Side-chain changes in an antibody Fv designed against TatB

The target was a protein annotated as preprotein translocase subunit TatB, from Thermodesulfobacteriota, or possibly one domain of it. Its site consisted mainly of a loop near the start of the chain and the helix that followed.

Target sequence: MGILVDTRGLSCPQPVLMTLKELKKISGGEVAVLTDTDTSKENIIRAAQSQGWTVQKIQPDGKEYRITIVRS

Starting Fv: VH: QVQLVQSGAEVKKPGSSVKVSCKASGYTFTNAEISWVRQAPGQGLEYLGIIDPEFSYTNYNEKFKGRVTITADKSTSTAYMELSSLRSEDTAVYYCARSKGSDGDYYGAFDVWGQGTMVTVSS VL: DVVMTQSPLSLPVTLGQPASISCRSSQSLNKRRGYNSLYWFQQRPGQSPRRLIYKVSNRASGVPDRFSGSGSGTDFTLKISRVEAEDVGVYYCMQIGSDNRTFGQGTKLEIK

Backbone model:
Amino acid sequence: MGILVDTRGLSCPQPVLMTLKELKKISGGEVAVLTDTDTSKENIIRAAQSQGWTVQKIQPDGKEYRITIVRS
Amino acid sequence: QVQLVQSGAEVKKPGSSVKVSCKASGYTFTNAEISWVRQAPGQGLEYLGIIDPEFSYTNYNEKFKGRVTITADKSTSTAYMELSSLRSEDTAVYYCARSKGSDGDYYGAFDVWGQGTMVTVSS
Amino acid sequence: DVVMTQSPLSLPVTLGQPASISCRSSQSLNKRRGYNSLYWFQQRPGQSPRRLIYKVSNRASGVPDRFSGSGSGTDFTLKISRVEAEDVGVYYCMQIGSDNRTFGQGTKLEIK
Repeated sequence: MGILVDTRGLSCPQPVLMTLKELKKISGGEVAVLTDTDTSKENIIRAAQSQGWTVQKIQPDGKEYRITIVRS
Repeated sequence: QVQLVQSGAEVKKPGSSVKVSCKASGYTFTNAEISWVRQAPGQGLEYLGIIDPEFSYTNYNEKFKGRVTITADKSTSTAYMELSSLRSEDTAVYYCARSKGSDGDYYGAFDVWGQGTMVTVSS
Repeated sequence: DVVMTQSPLSLPVTLGQPASISCRSSQSLNKRRGYNSLYWFQQRPGQSPRRLIYKVSNRASGVPDRFSGSGSGTDFTLKISRVEAEDVGVYYCMQIGSDNRTFGQGTKLEIK
């Protein structure tokens, strides 16, 4: 089971910061991030990429998103 | 004792830029975010943006995006706010404030404020 | 953006009497995580703002117990049980609930 970061209901900048803090704890693998605004989704993607992670998949679910972020 | 100490007052011409500093002490600088808020004379408070010094992550009020740049220097525990293309309506006192509390929760939002920096934009 | 509306904007109060300031948000501030991100600040004449109340009803360190906050959803209240001379100033509510932080217009408290 991969790591899950649930940022739904949080105000900016917490969705991004919560994600970055989890990514910093591990050298690689797979992390799923849940978020509930378009702005947070875009910011999480950019922030993860800036830290050398790859966004593998973005799965919409109503107004929410599941973002799968990977690094080998 | 937690403190935020800001740089001194500035007088600027329209079209120029201003950079205000905010030196933090009394806590681990990377454990909290710094926000910037301004107050035009006789007016209320308006949020500009935030920086997390650990990741150098910024988020800006959309109204100011493109004109405001917030940075931090971990070695001096100092945050900076630069506002470009100044107009007379940018005349205000600019405050920095700490946005994150001691327990890592959002309880600390704006729990400590700097003394303010008056920026006057006039022809 | 969430608009925060305070009333009254001017509040003359007799020393020793209670004061009450209302703050209404244009959207519910109820959070998925069971709290409202609503804050109150005091700005004394010529001073920086000071946090009084965080998360609706929690007094910040060093804030006298005559200050209290309440409310939920869209309606919030700051109360001062007995106004003292040092309470003169402007009071602001602020929300952190979406992509921005927005303040009310301020309520100027004066001693009659």

Binder residues carry the prefix H: (heavy chain) or L: (light chain) and are numbered sequentially along each chain, while target residues have no prefix. All structures were modelled, so every effect on binding is a prediction rather than a measurement.

In the starting design, which served as the first incumbent, the light chain met the target loop around S11 and C12 through CDR-L1 and CDR-L3. The heavy chain covered P13 and the helix from Q14 to K24. Each mutant was made from the incumbent, the best design so far, and compared with it.

(1) The first mutant changed R to K at position L:33, in CDR-L1, where arginine had hydrogen-bonded to the backbone of D6 and rested against L10. This likely made the binder neither tighter nor looser than the incumbent, and it was not kept. Lysine found no lasting partner, and the bond from H:E33 to Q14 also disappeared, suggesting that the arginine's contacts were dispensable.

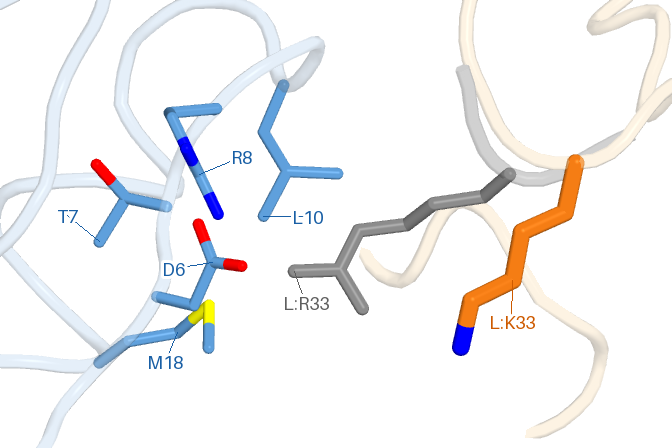
R to K at L:33 near D6, R8 and L10, with the old side chain in gray, the new one in orange and target residues in blue. Here and below, any dashes link polar atoms that lie close in one sampled model; the text follows the consensus of the predictions, so the two can differ.

(2) Changing Y to N at position H:57 replaced a CDR-H2 ring that lay across P13, V16 and L17. The change was likely detrimental to binding. Asparagine reached only V16, while H:F55 lost K21 and the L:I96 backbone lost its bond to S11. A small polar side chain probably covered too little of this hydrophobic patch.

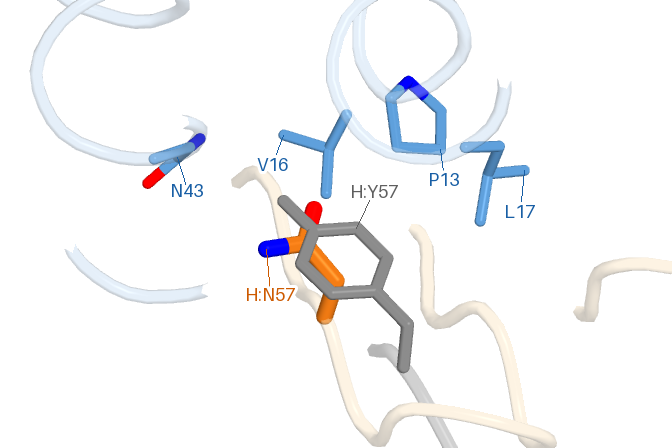
Y to N at H:57, with P13, V16, L17 and N43.

(3) In CDR-L3, S was changed to D at position L:98, whose backbone was hydrogen-bonded to that of C12. With this modification, predicted affinity held steady, and the incumbent stayed. Aspartate preserved the bond, which did not involve the side chain, and added a contact with T37 that brought no evident benefit.

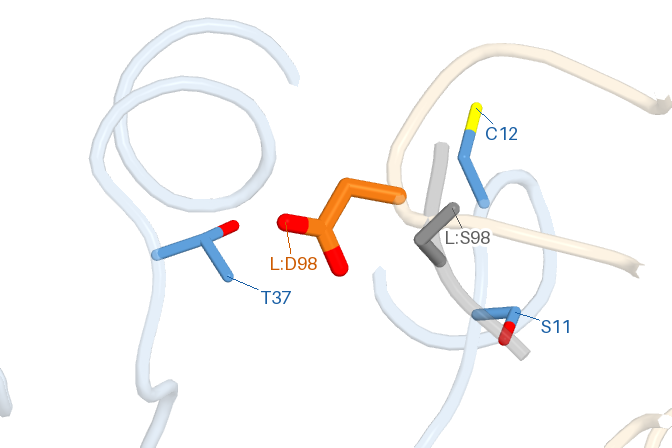
S to D at L:98, with S11, C12 and T37.

(4) The change of E to W at position H:54 replaced a CDR-H2 glutamate that formed a salt bridge with K24. It was expected to weaken the complex. The mutant could not be placed reliably on the target, so its contacts were unknown, but exchanging an acid for a bulky neutral ring beside a lysine plausibly sacrificed a useful attraction.

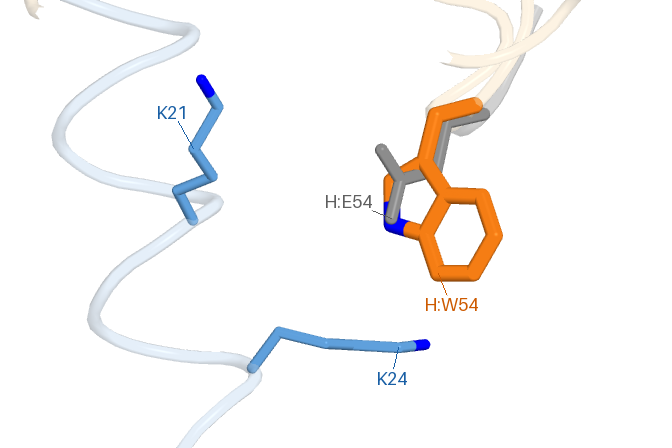
E to W at H:54, with K21 and K24.

(5) This mutant changed S to P at position L:98, again at the main-chain bond with C12. It showed a predicted gain in affinity and became the incumbent. Proline kept the bond and touched T37, just as aspartate had, so contacts alone did not explain the gain. Its ring may have favored a suitable conformation of CDR-L3.

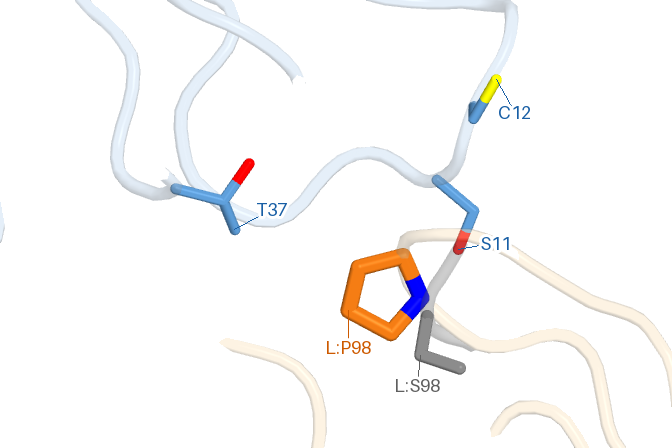
S to P at L:98, with S11, C12 and T37.

(6) With L:P98 carried forward, K was changed to H at position L:31, where the CDR-L1 lysine had hydrogen-bonded to S11. The binder was likely no tighter and no looser than the incumbent, which was retained. Histidine lay against G9 and bonded to its backbone, while L:P98 lost contact with T37. One polar contact with the target loop apparently substituted for another.

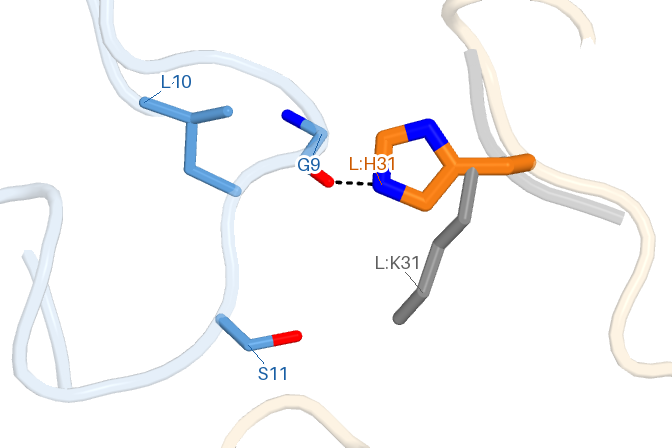
K to H at L:31, with G9, L10 and S11.

(7) In CDR-H1, E was changed to I at position H:33, which had hydrogen-bonded to Q14 and leaned on L17. Relative to the incumbent, this was likely unfavorable for binding. Isoleucine touched P13 instead, and H:Y107 came against P13, Q14 and L17, but L:R33 lost L10 and L:G97 lost its backbone bond to S11. The added packing seemingly could not repay the missing hydrogen bonds.

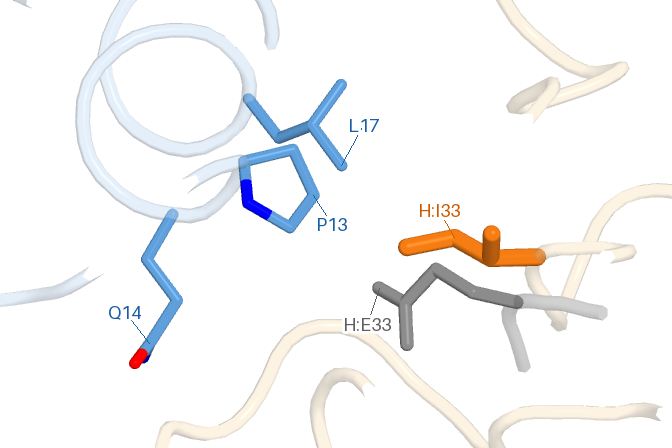
E to I at H:33, with P13, Q14 and L17.

(8) The change of Y to K at position H:57 returned to the tyrosine covering P13, V16 and L17. Through this change, predicted affinity fell sharply. No dependable bound arrangement emerged. Taken with the asparagine mutant, the result suggested that this patch preferred a broad, largely nonpolar partner and tolerated a positive charge especially poorly.

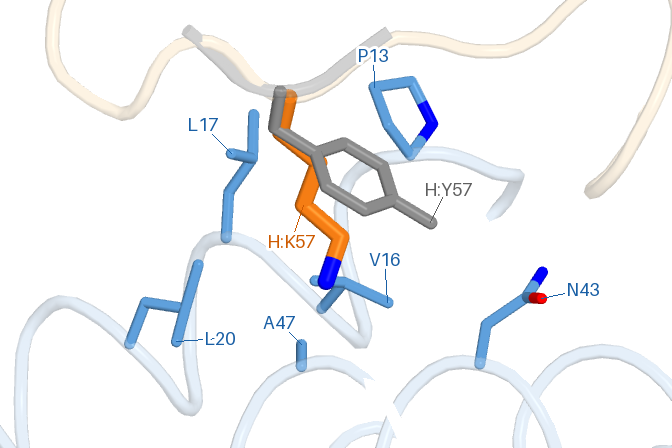
Y to K at H:57, laid onto the earlier design's pose, with P13, V16, L17 and L20.

(9) In CDR-L1, R was changed to Y at position L:32. Arginine had formed a salt bridge with E64 and lain against G9 and R8, despite sharing the latter's charge. The complex was expected to be weaker. Tyrosine kept both packing contacts and hydrogen-bonded to R8, but lost the salt bridge, which probably mattered more than relief from repulsion by R8.

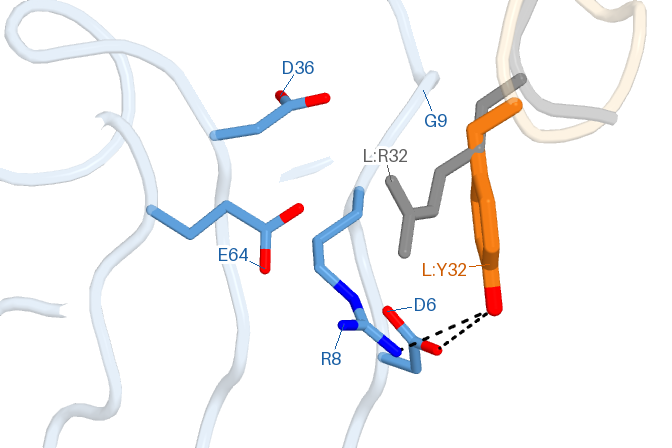
R to Y at L:32, with R8, G9 and E64.

(10) Changing R to E at position L:32 reversed the charge of the same residue, which touched R8 and G9 and paired with E64. The binder then showed a large predicted loss in affinity. Glutamate retained none of those interactions and sat close to the similarly charged E64. Turning an attraction into a repulsion would explain why it fared worse than tyrosine.

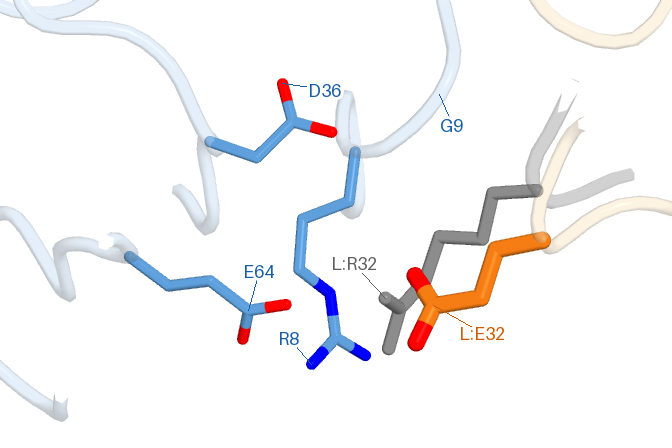
R to E at L:32, with R8, G9, D36 and E64.

(11) This mutant changed I to Q at position L:96, a CDR-L3 residue whose backbone bonded to S11. The change likely made a looser binder. Glutamine touched S11 without that bond, and the contacts of L:K31 with S11, L:P98 with T37 and L:D99 with T39 were lost. The isoleucine side chain may have helped to position the surrounding loops.

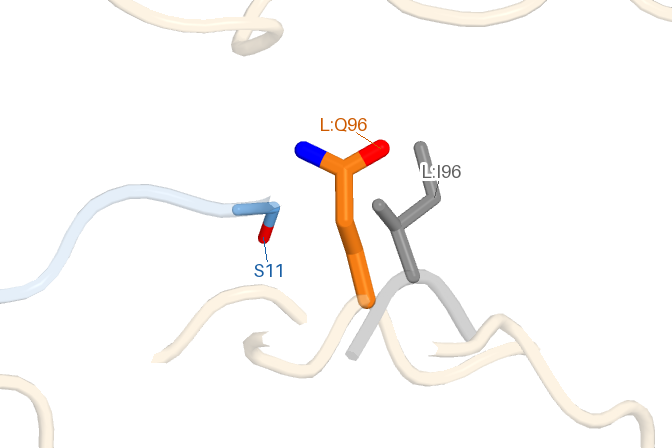
I to Q at L:96, with S11.

(12) Further along CDR-L3, R was changed to S at position L:101, where arginine hydrogen-bonded to the backbone of C12. This was likely very detrimental to binding. Serine made no persistent contact, and although L:K31 now touched G9, the backbone bonds from L:G97 to S11 and from L:P98 to C12 vanished. The long arginine side chain appeared to secure this whole network.

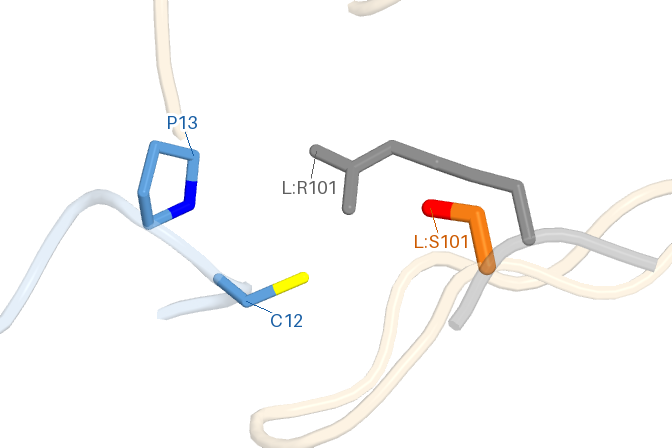
R to S at L:101, with C12 and P13.

(13) The change of R to H at position L:101 put a polar ring in place of the same hydrogen-bond donor to C12. So modified, the binder's computed affinity dropped steeply. Histidine touched C12 without bonding to it, the same neighboring backbone bonds were lost, and L:P98 left T37. Histidine presumably lacked the reach and geometry of arginine.

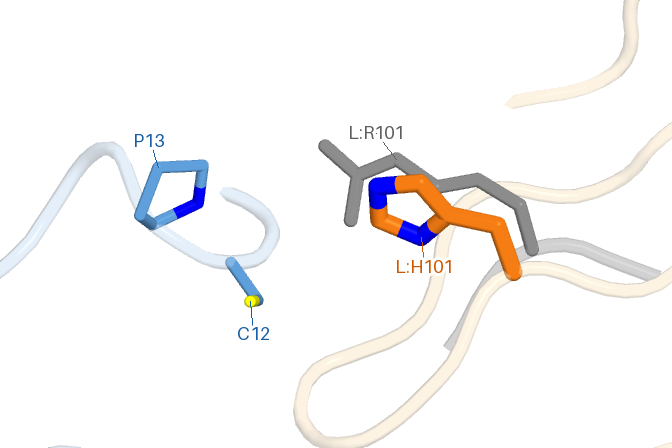
R to H at L:101, with C12 and P13.

(14) Next, P was changed to F at position L:98, where proline bonded to the C12 backbone and touched T37. The strength of the complex was expected to be about unchanged, and proline stayed. Phenylalanine only grazed S11, while L:D99 left T39 to contact C12 and bond to its backbone. Both L:K31 and L:G97 lost their bonds to S11. The new hold on C12 may have compensated, so proline's rigidity was apparently not the only way to arrange this loop.

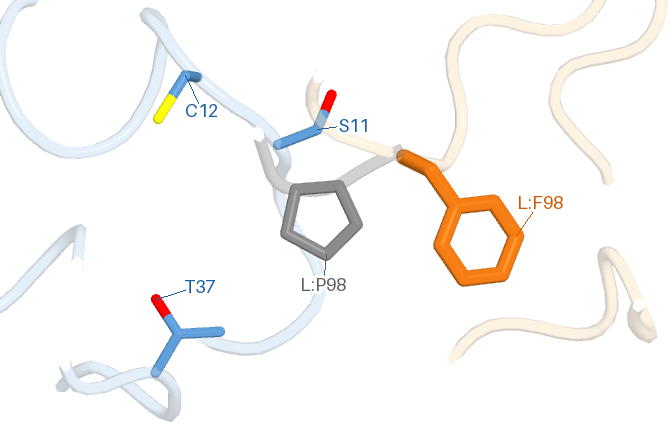
P to F at L:98, with S11, C12 and T37.

(15) In CDR-H3, G was changed to S at position H:101, which had made no consistent contact with the target. Afterwards the binder showed a predicted gain in affinity over the incumbent and replaced it. Serine hydrogen-bonded to Q14, although L:P98 no longer touched T37. The small hydroxyl probably helped by giving the glutamine another partner with little added bulk.

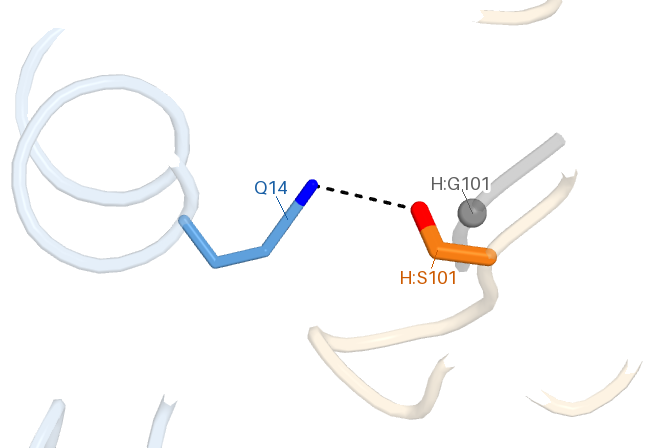
G to S at H:101, with Q14.

(16) With L:P98 and H:S101 in place, G was changed to D at position L:34, a CDR-L1 residue without a stable target contact. This likely made the binder much looser. Yet aspartate touched L10 and hydrogen-bonded to the G9 backbone and to both backbone and side chain of S11, while L:G97 lost its bond to S11. The contacts did not readily explain so large a loss. Burying a charge or giving up glycine's backbone freedom may have been costly.

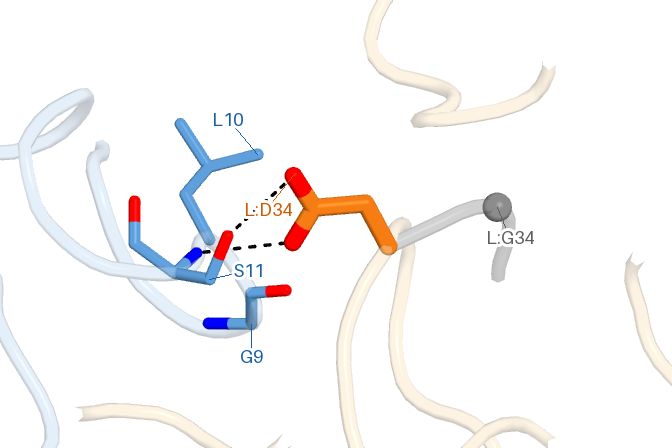
G to D at L:34, with G9, L10 and S11.

(17) The change of N to T at position L:100 altered a CDR-L3 residue that had no regular partner on the target. It was likely neutral for binding and was not adopted. Threonine did not engage the target either, consistent with a mild substitution outside the contact surface.

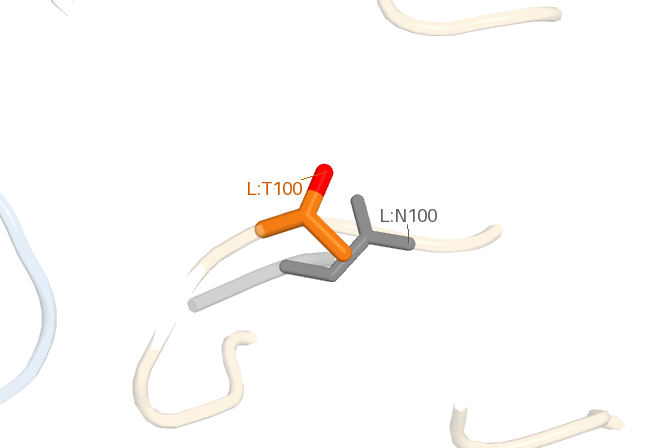
N to T at L:100, with no target residue near enough to be drawn.

(18) The change of R to H at position L:101, at the bond to the C12 backbone, was repeated in the incumbent carrying H:S101. Predicted affinity again fell sharply. Histidine merely touched C12, L:G97 switched its backbone bond from S11 to C12, and the L:I96 backbone bonded to S11. Both H:E33 and H:Y106 lost their bonds to Q14, suggesting that the disturbance had spread to the heavy chain.

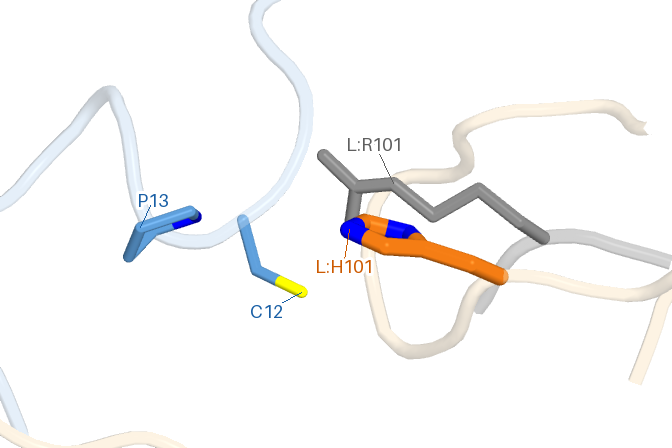
R to H at L:101, shown beside C12 and P13.

The best design overall was mutant 15, which combined S to P at position L:98 with G to S at position H:101. It was predicted to bind far better than the starting Fv, and its interface was modelled with confidence.

Final Fv: VH: QVQLVQSGAEVKKPGSSVKVSCKASGYTFTNAEISWVRQAPGQGLEYLGIIDPEFSYTNYNEKFKGRVTITADKSTSTAYMELSSLRSEDTAVYYCARSKSSDGDYYGAFDVWGQGTMVTVSS VL: DVVMTQSPLSLPVTLGQPASISCRSSQSLNKRRGYNSLYWFQQRPGQSPRRLIYKVSNRASGVPDRFSGSGSGTDFTLKISRVEAEDVGVYYCMQIGPDNRTFGQGTKLEIK

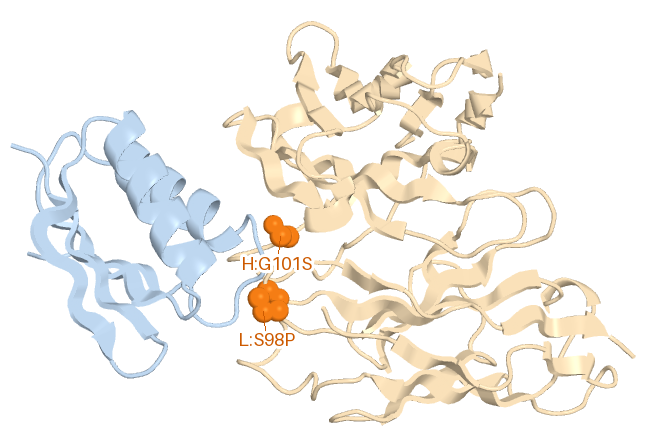
The whole final complex, with the target in pale blue, the binder in pale orange and the side chains that differ from the start as orange spheres.

At the target loop, the predictions favored a binder that held S11 and C12 through the backbones of L:G97 and L:P98, with arginine at L:101 bonding to the C12 backbone and isoleucine retained at L:96. Proline was preferred to serine at L:98, although phenylalanine did about as well. Along the helix, they favored an aromatic ring at H:57 over P13, V16 and L17, an acid at H:54 facing K24, and hydrogen-bonding partners for Q14 at H:33 and H:101, joined in the final model by H:Y106. Near E64, they favored a positive side chain at L:32, even with R8 close by.

The changes tried at L:31, L:33 and L:100 made little predicted difference. Those to avoid most were shorter replacements for L:R101, lysine on the hydrophobic patch at H:57, and acids at L:32 or L:34. Extra contacts alone were a poor guide, since the predicted gains came from small changes that left the CDR-L3 hold on S11 and C12 in place.